# Designing a minibinder against an OmpR/PhoB-type domain

An arginine-rich site poses a chemical problem: a binder must accommodate several positive charges while covering the nonpolar surface between them. The site studied here belongs to an OmpR/PhoB-type domain-containing protein from an Erysipelotrichaceae bacterium and spans a helix, strands and loops. All structures and changes in binding were computed, and none was measured.

Target sequence: MNITLNHSSRTAETPQGTVHLTPREFEILDYLIDHSGSCVSPEELYQYIWQAVPFECRPVIAVHIRHIREKIEHDPSRPEFVKRRWGRGYQFVNA

Starting binder, 82 residues: QKELEKKFKKIFKYAILILYDEVEDIPPPISEEEKKEIKRFIKRLLKILFPEYGIDFSAETKIKMSKMTNKLVDLVIKRKNQ

Structure prediction before any mutation:
Amino acid sequence: MNITLNHSSRTAETPQGTVHLTPREFEILDYLIDHSGSCVSPEELYQYIWQAVPFECRPVIAVHIRHIREKIEHDPSRPEFVKRRWGRGYQFVNA
Amino acid sequence: QKELEKKFKKIFKYAILILYDEVEDIPPPISEEEKKEIKRFIKRLLKILFPEYGIDFSAETKIKMSKMTNKLVDLVIKRKNQ
Repeated sequence: MNITLNHSSRTAETPQGTVHLTPREFEILDYLIDHSGSCVSPEELYQYIWQAVPFECRPVIAVHIRHIREKIEHDPSRPEFVKRRWGRGYQFVNA
Repeated sequence: QKELEKKFKKIFKYAILILYDEVEDIPPPISEEEKKEIKRFIKRLLKILFPEYGIDFSAETKIKMSKMTNKLVDLVIKRKNQ
């Protein structure tokens, strides 16, 4: 099962259907997919997407990750695609 | 005031979901330093989700909500440490 992004419409094709993402949600998910197989820290996500020095950014990133999961995961509380890696950050995994 | 309390309770439940997302894979036992970080995390998370938090509440309500938040974090941590 794969997630496919459409950059012009900011949509994701998921196993449950096609969903619209906000600009921030799309940018985060796109970055995670581009770095699939590696962990990306909340600080790296914040710096890349907000173009700013991270400042207590972990809750900000967590909110966006939860919103992404609610749109692309079958069960947002048991994610198959966007996983948390303790001490490292987040990782996109092909299911 | 009543509408703000209803909004807070809804947002609080959502904040707890996000807290669980973040603590799910912390290996037990959760240290005292990690507990302090979790409490800071939830406080900032609530401010992000509910910008009116602590501004539009009475002093009594703010204390009640703060105590409720701390108790729930303590329970989440206790559950994970078992």

## The first helix and its neighbors

Trial 1 put serine in place of Ile18, tyrosine in place of Glu22 and leucine in place of Ile48, and ranked far below the starting design. No reliable pose emerged. Ile18 had packed against target Ala62, Val63 and Arg66, Glu22 had paired with target Arg84, and Ile48, on the second helix, had covered target Pro59 and Val60. Losing nonpolar surface and a complementary charge together may have been too much.

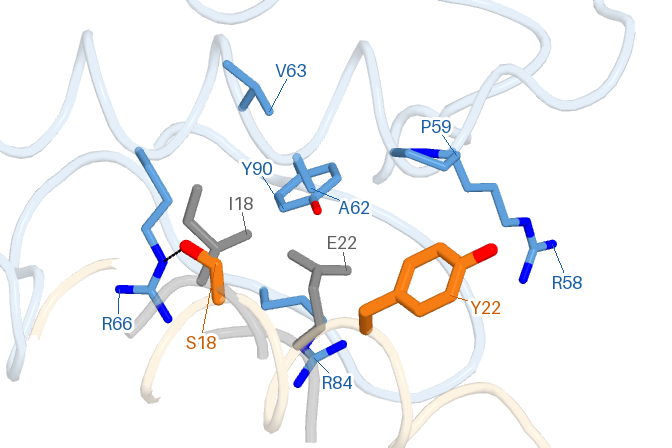
Tyrosine in place of Glu22 and serine in place of Ile18 near target Ala62, Val63 and Arg84, with old side chains gray, new ones orange and target residues blue. Only one of the repeated predictions is pictured each time, with dashes for its possible hydrogen bonds; the discussion ignores those that don't recur across predictions.

Trial 2, with asparagine in place of Glu22 and glutamine in place of Asp25, was predicted to weaken binding. Asn22 kept a hydrogen bond to target Tyr90 but lost the Arg84 salt bridge. Gln25 added hydrogen bonds to the target backbone at Arg84 and Trp86, which apparently did not make up for removing two acids.

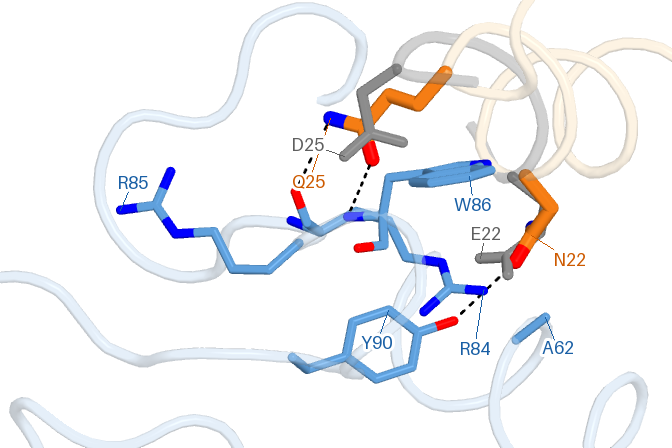
Asparagine in place of Glu22 and glutamine in place of Asp25 near target Arg84, Trp86 and Tyr90.

With lysine in place of Tyr14 and valine in place of Ile18, trial 3 ranked higher and became the best design so far. Tyr14 had packed on target Arg66, His67 and Glu70, hydrogen-bonding to the last two. Lys14 instead formed a salt bridge with Glu70, while the smaller Val18 kept isoleucine's partners. The charge pair plausibly helped, although neither mutation was tested alone.

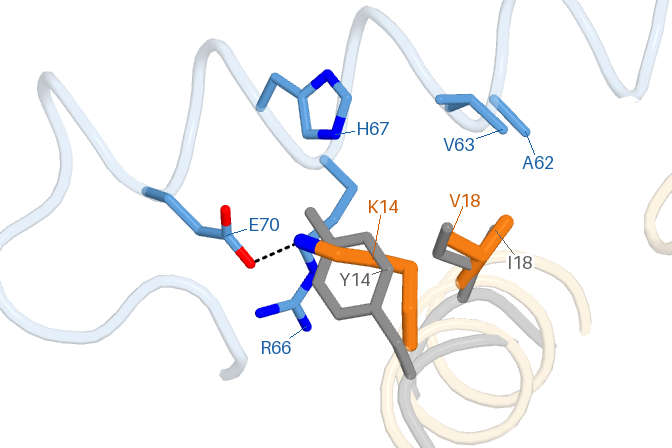
Lysine in place of Tyr14 and valine in place of Ile18 near target Val63, Arg66 and Glu70.

In trial 4, tyrosine in place of Asp21 and leucine in place of Phe41 had a strongly negative predicted effect. The binder could not be placed with confidence. Asp21 had bridged target Arg66 and Arg69, which a neutral ring cannot do, and Phe41 had lain against target Arg58, Pro59 and Ala62. Either loss could have been responsible.

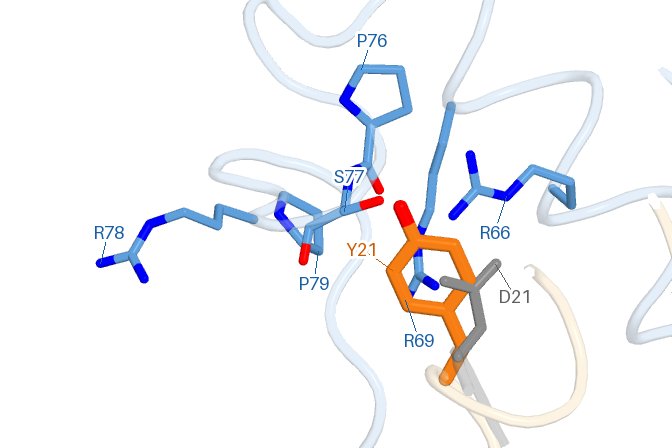
Tyrosine in place of Asp21, laid onto the earlier design's pose, near target Arg66 and Arg69.

Trial 5 introduced lysine in place of Leu17 and alanine in place of Ile30, and the modelled interaction got stronger. Lys17 packed on target Arg66 as leucine had, despite the like charge, and loop position 30 had no lasting target contact. The binder's Glu22 regained contacts with target Ala62 and Tyr90 that had lapsed in trial 3, suggesting an indirect benefit. Both mutations were carried forward.

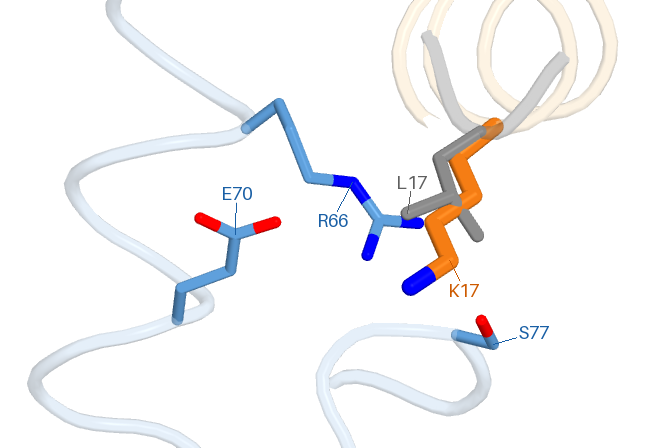
Lysine in place of Leu17 near target Arg66 and Glu70.

## The periphery and the Trp86 loop

Trial 6 combined isoleucine in place of Val23, asparagine in place of Glu34 and isoleucine in place of Met65, and was predicted to stabilize the complex. Position 23 only grazed target Trp86 before and after, and the other two held no steady target contact. The binder's Asp25 gained packing on target Arg84, but the contacts did not clearly explain the result. This became the best design so far.

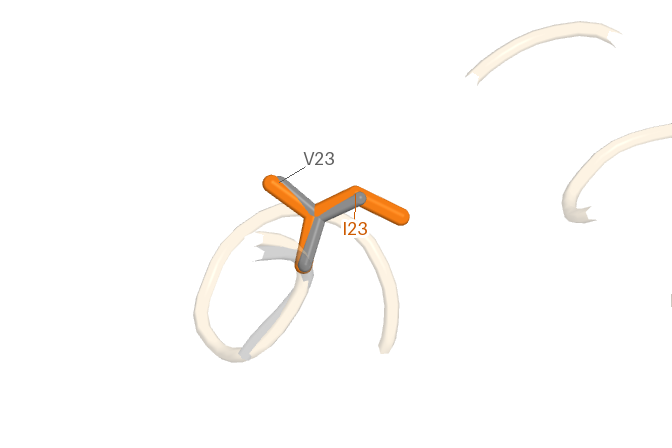
Isoleucine in place of Val23, with no target residue close enough to be drawn.

Glycine in place of Asp25, valine in place of Ile48 and glutamine in place of Lys71 left the ranking essentially unchanged in trial 7, and were not kept. Gly25 gave up a salt bridge with target Arg84 and a hydrogen bond to the backbone of target Gly87. Val48 lost target Pro59, and position 71 lay off the interface. A new salt bridge between the binder's Glu22 and target Arg58 may have compensated.

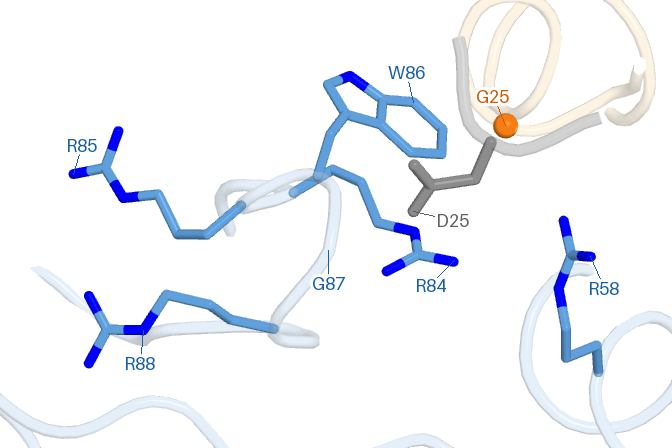
Glycine in place of Asp25 near target Arg84, Trp86 and Gly87.

## The second helix and the flanking contacts

Trial 8 placed leucine in place of Lys14, histidine in place of Arg40 and asparagine in place of Glu52, and ranked much lower. Leu14 packed on target His67 but could not pair with Glu70, and Asn52 lost glutamate's hydrogen bond to His67. His40 hydrogen-bonded to target Glu56, and the binder's Lys17 took over the Glu70 salt bridge, but these gains apparently fell short.

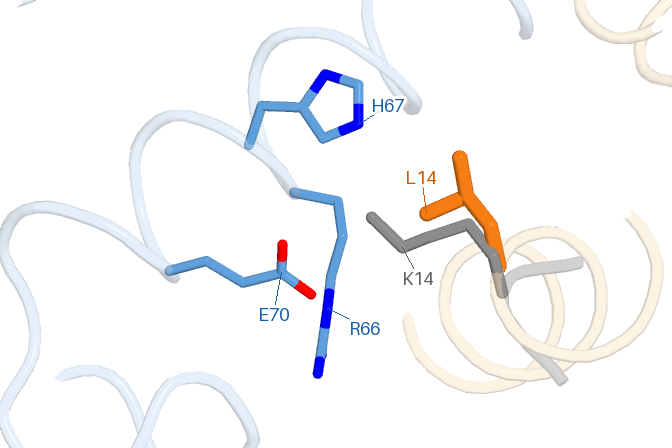
Leucine in place of Lys14 near target His67 and Glu70.

Leucine in place of Phe41 and tryptophan in place of Leu49, in trial 9, were predicted to destabilize the complex severely. No dependable pose remained. Leucine offers target Arg58 and Pro59 less surface than phenylalanine, and tryptophan may have been too bulky where Leu49 met target Val63. Both trials containing Leu41 lost the pose, which cast suspicion on it without isolating it.

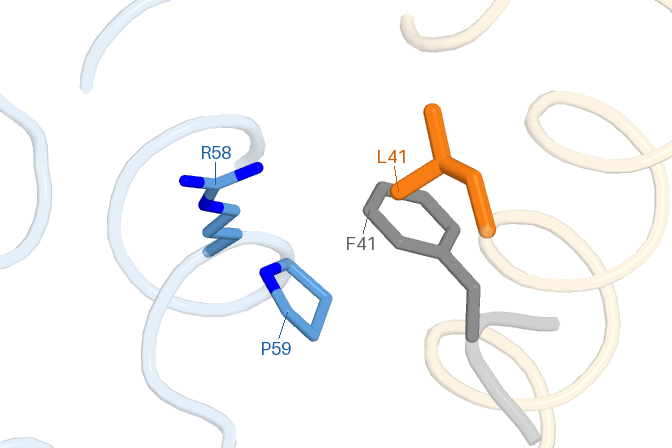
Leucine in place of Phe41 near target Arg58 and Pro59.

For trial 10, with alanine in place of Ile26 and glutamate in place of Arg44, the modelled interaction got much weaker. Glu44 still packed on target Pro59, but brought a negative charge to the neighborhood of target Glu56. Loop residue Ala26 gained contact with target Trp86, while the binder's Glu24 lost it and Asp25 lost its salt bridge with target Arg84.

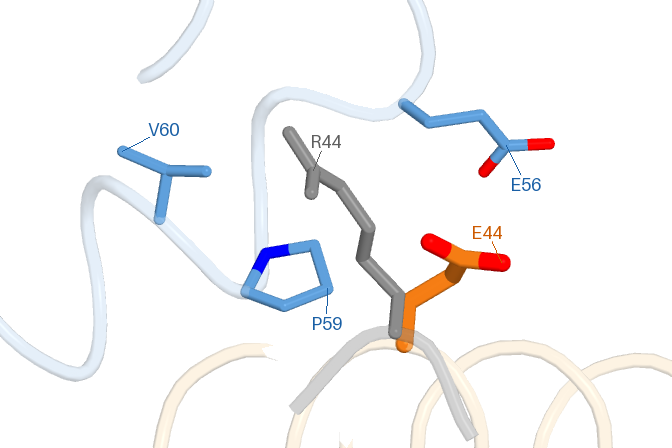
Glutamate in place of Arg44 near target Glu56, Pro59 and Val60.

Trial 11 paired alanine in place of Ile26 with histidine in place of Arg40, and the predicted effect was negative. His40 hydrogen-bonded to target Glu56, which arginine had only brushed. Ala26 again met target Trp86, and the same Glu24 contact and Asp25 salt bridge disappeared from the binder.

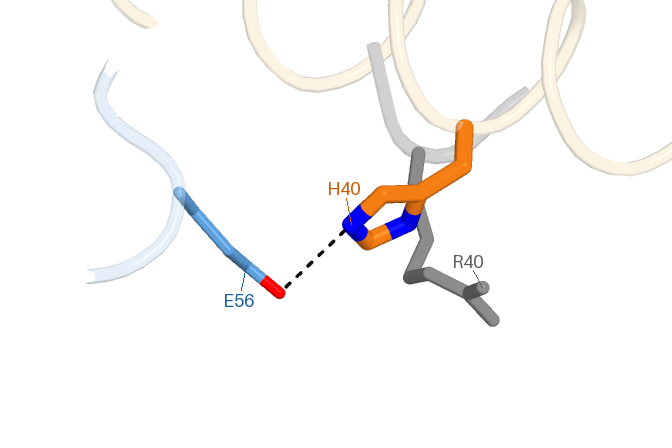
Histidine in place of Arg40 beside target Glu56.

Trial 12 carried phenylalanine in place of Tyr20, alanine in place of Ile26 and alanine in place of the binder's Ile63, and ranked lower. Positions 20 and 63 made no persistent target contact. Once more, Ala26 displaced the binder's Glu24 as a partner of target Trp86. The recurring pattern suggested that shrinking Ile26 shifted the binder's loop unfavorably.

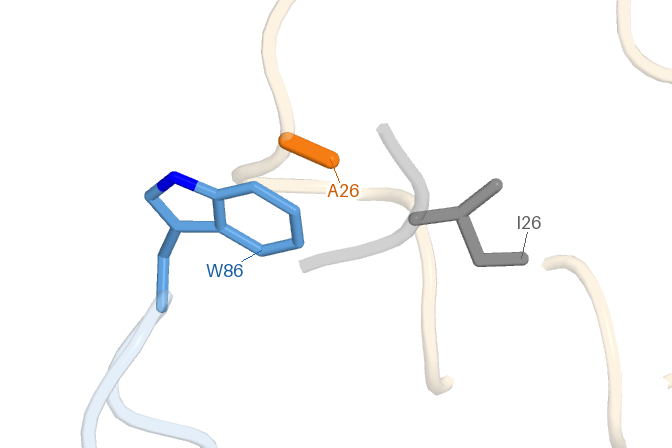
Alanine in place of Ile26 near target Trp86, with the old binder laid onto the new pose.

In trial 13, alanine in place of Ile26, histidine in place of Arg40 and glutamate in place of Arg44 were predicted to weaken binding greatly. This variant differed from trial 11 only by Glu44, so the steeper fall pointed to that mutation. Packing on target Pro59 persisted, leaving repulsion from target Glu56 as a plausible cause.

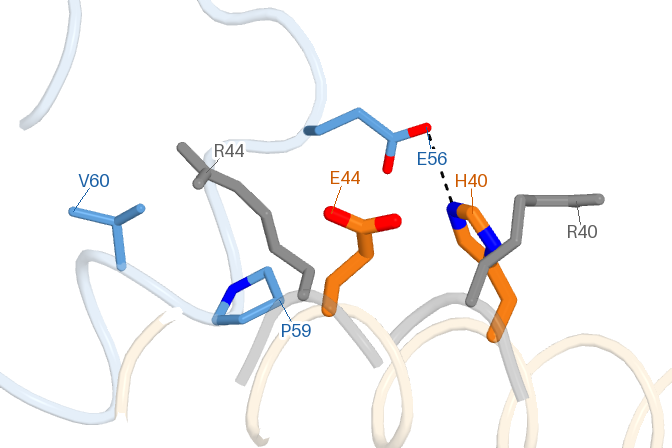
Glutamate in place of Arg44 and histidine in place of Arg40 near target Glu56 and Pro59.

Aspartate in place of Glu24, valine in place of Leu49 and tyrosine in place of Glu52 ranked lower in trial 14. Asp24 and Val49 still reached target Trp86 and Val63, respectively, though with shorter side chains. Tyr52 packed on target His67 without glutamate's hydrogen bond, a possible source of the decline.

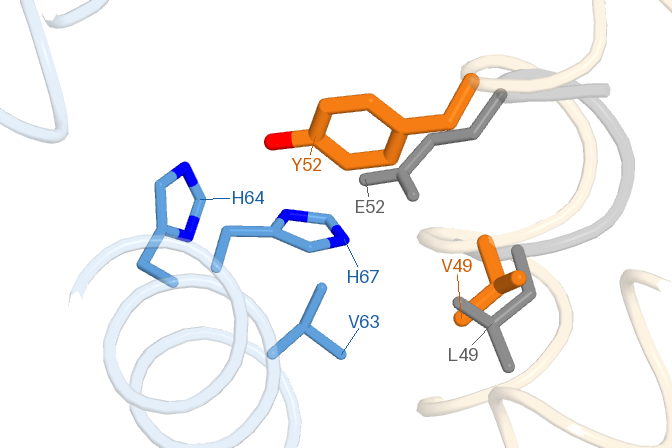
Tyrosine in place of Glu52 and valine in place of Leu49 near target Val63 and His67.

## Charge and packing along the target helix

With arginine in place of Lys14 and tyrosine in place of Arg44, trial 15 was predicted to destabilize the complex. Arg14 kept the salt bridge with target Glu70 but brought its charge close to target Arg66. Tyr44 extended its packing from target Pro59 to Phe55 and Glu56, yet removed a positive charge near that acid. Less favorable electrostatics may have outweighed the added surface.

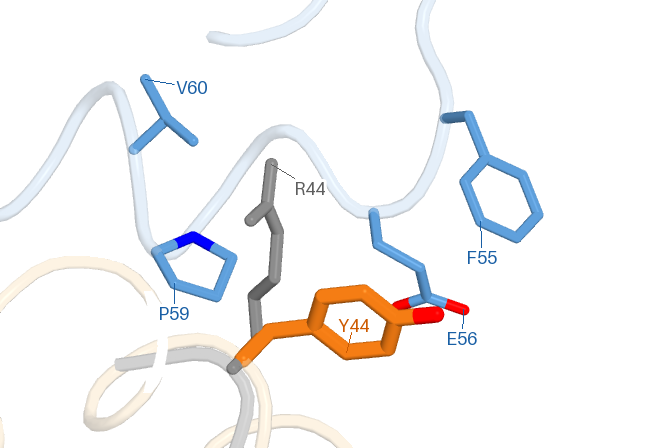
Tyrosine in place of Arg44 near target Phe55, Glu56 and Pro59.

Trial 16, with arginine in place of Lys17 and asparagine in place of Asp21, ranked far lower. Arg17 sat against target Arg66 as lysine had. Asn21 exchanged two salt bridges for a hydrogen bond to target Arg69, probably leaving this cluster of positive charges poorly balanced.

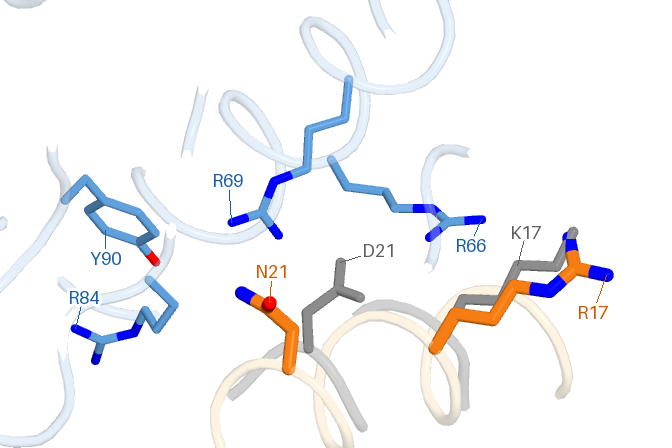
Asparagine in place of Asp21 and arginine in place of Lys17 near target Arg66 and Arg69.

Arginine in place of Lys10 and valine in place of Ile48 had a roughly neutral predicted effect in trial 17, and were not retained. Position 10 stayed clear of the target. Val48 kept target Val60 and Val63 while losing Pro59, as in trial 7, so that contact appeared dispensable.

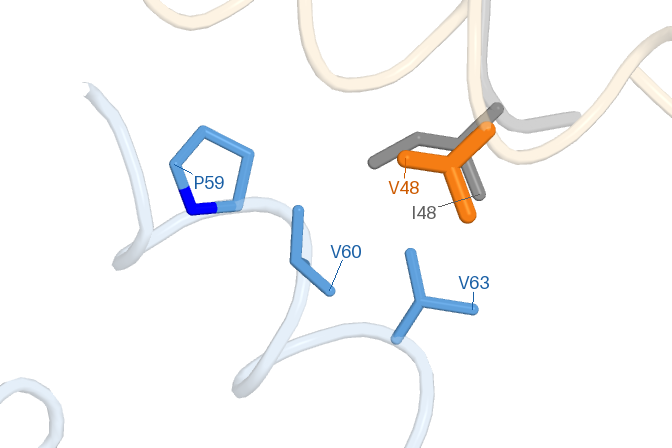
Valine in place of Ile48 near target Pro59, Val60 and Val63.

## What the predictions favor at this site

The best design overall came from trial 6 and accumulated Lys14, Lys17, Val18, Ile23, Ala30, Asn34 and Ile65. It ranked far above the starting design, with a confidently predicted interface.

Final binder: QKELEKKFKKIFKKAIKVLYDEIEDIPPPASEENKKEIKRFIKRLLKILFPEYGIDFSAETKIKISKMTNKLVDLVIKRKNQ

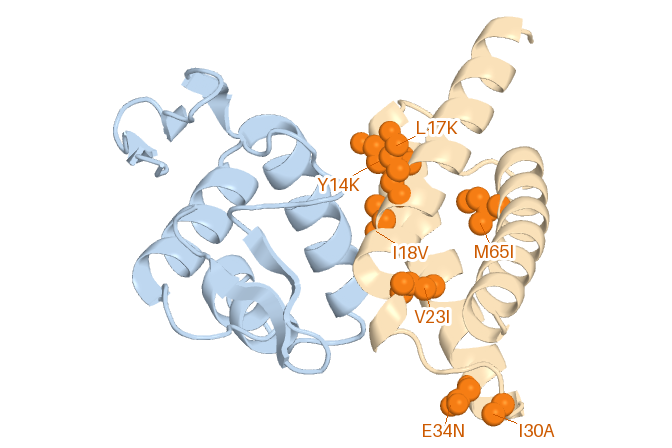
The final complex, with the target pale blue, the binder pale orange and side chains that differ from the start as orange spheres.

The predictions favored acids facing the target's arginines: Asp21 for Arg66 and Arg69, and Glu22 for Arg84, with Asp25 in a more dispensable role. At the flanks, they favored Lys14 opposite target Glu70, Glu52 beside target His67, and Arg44 on target Pro59 near Glu56. Between these, binder Val18, Phe41, Leu49 and isoleucine or valine at 48 supplied nonpolar cover for the target helix.

The clearest change to avoid was glutamate at binder position 44. With less certainty, because mutations came in groups, the predictions also disfavored neutralizing Asp21 or Glu22, shrinking Ile26 or Phe41, and resizing Leu49. Added contacts did not reliably help, particularly when a complementary charge was lost with them.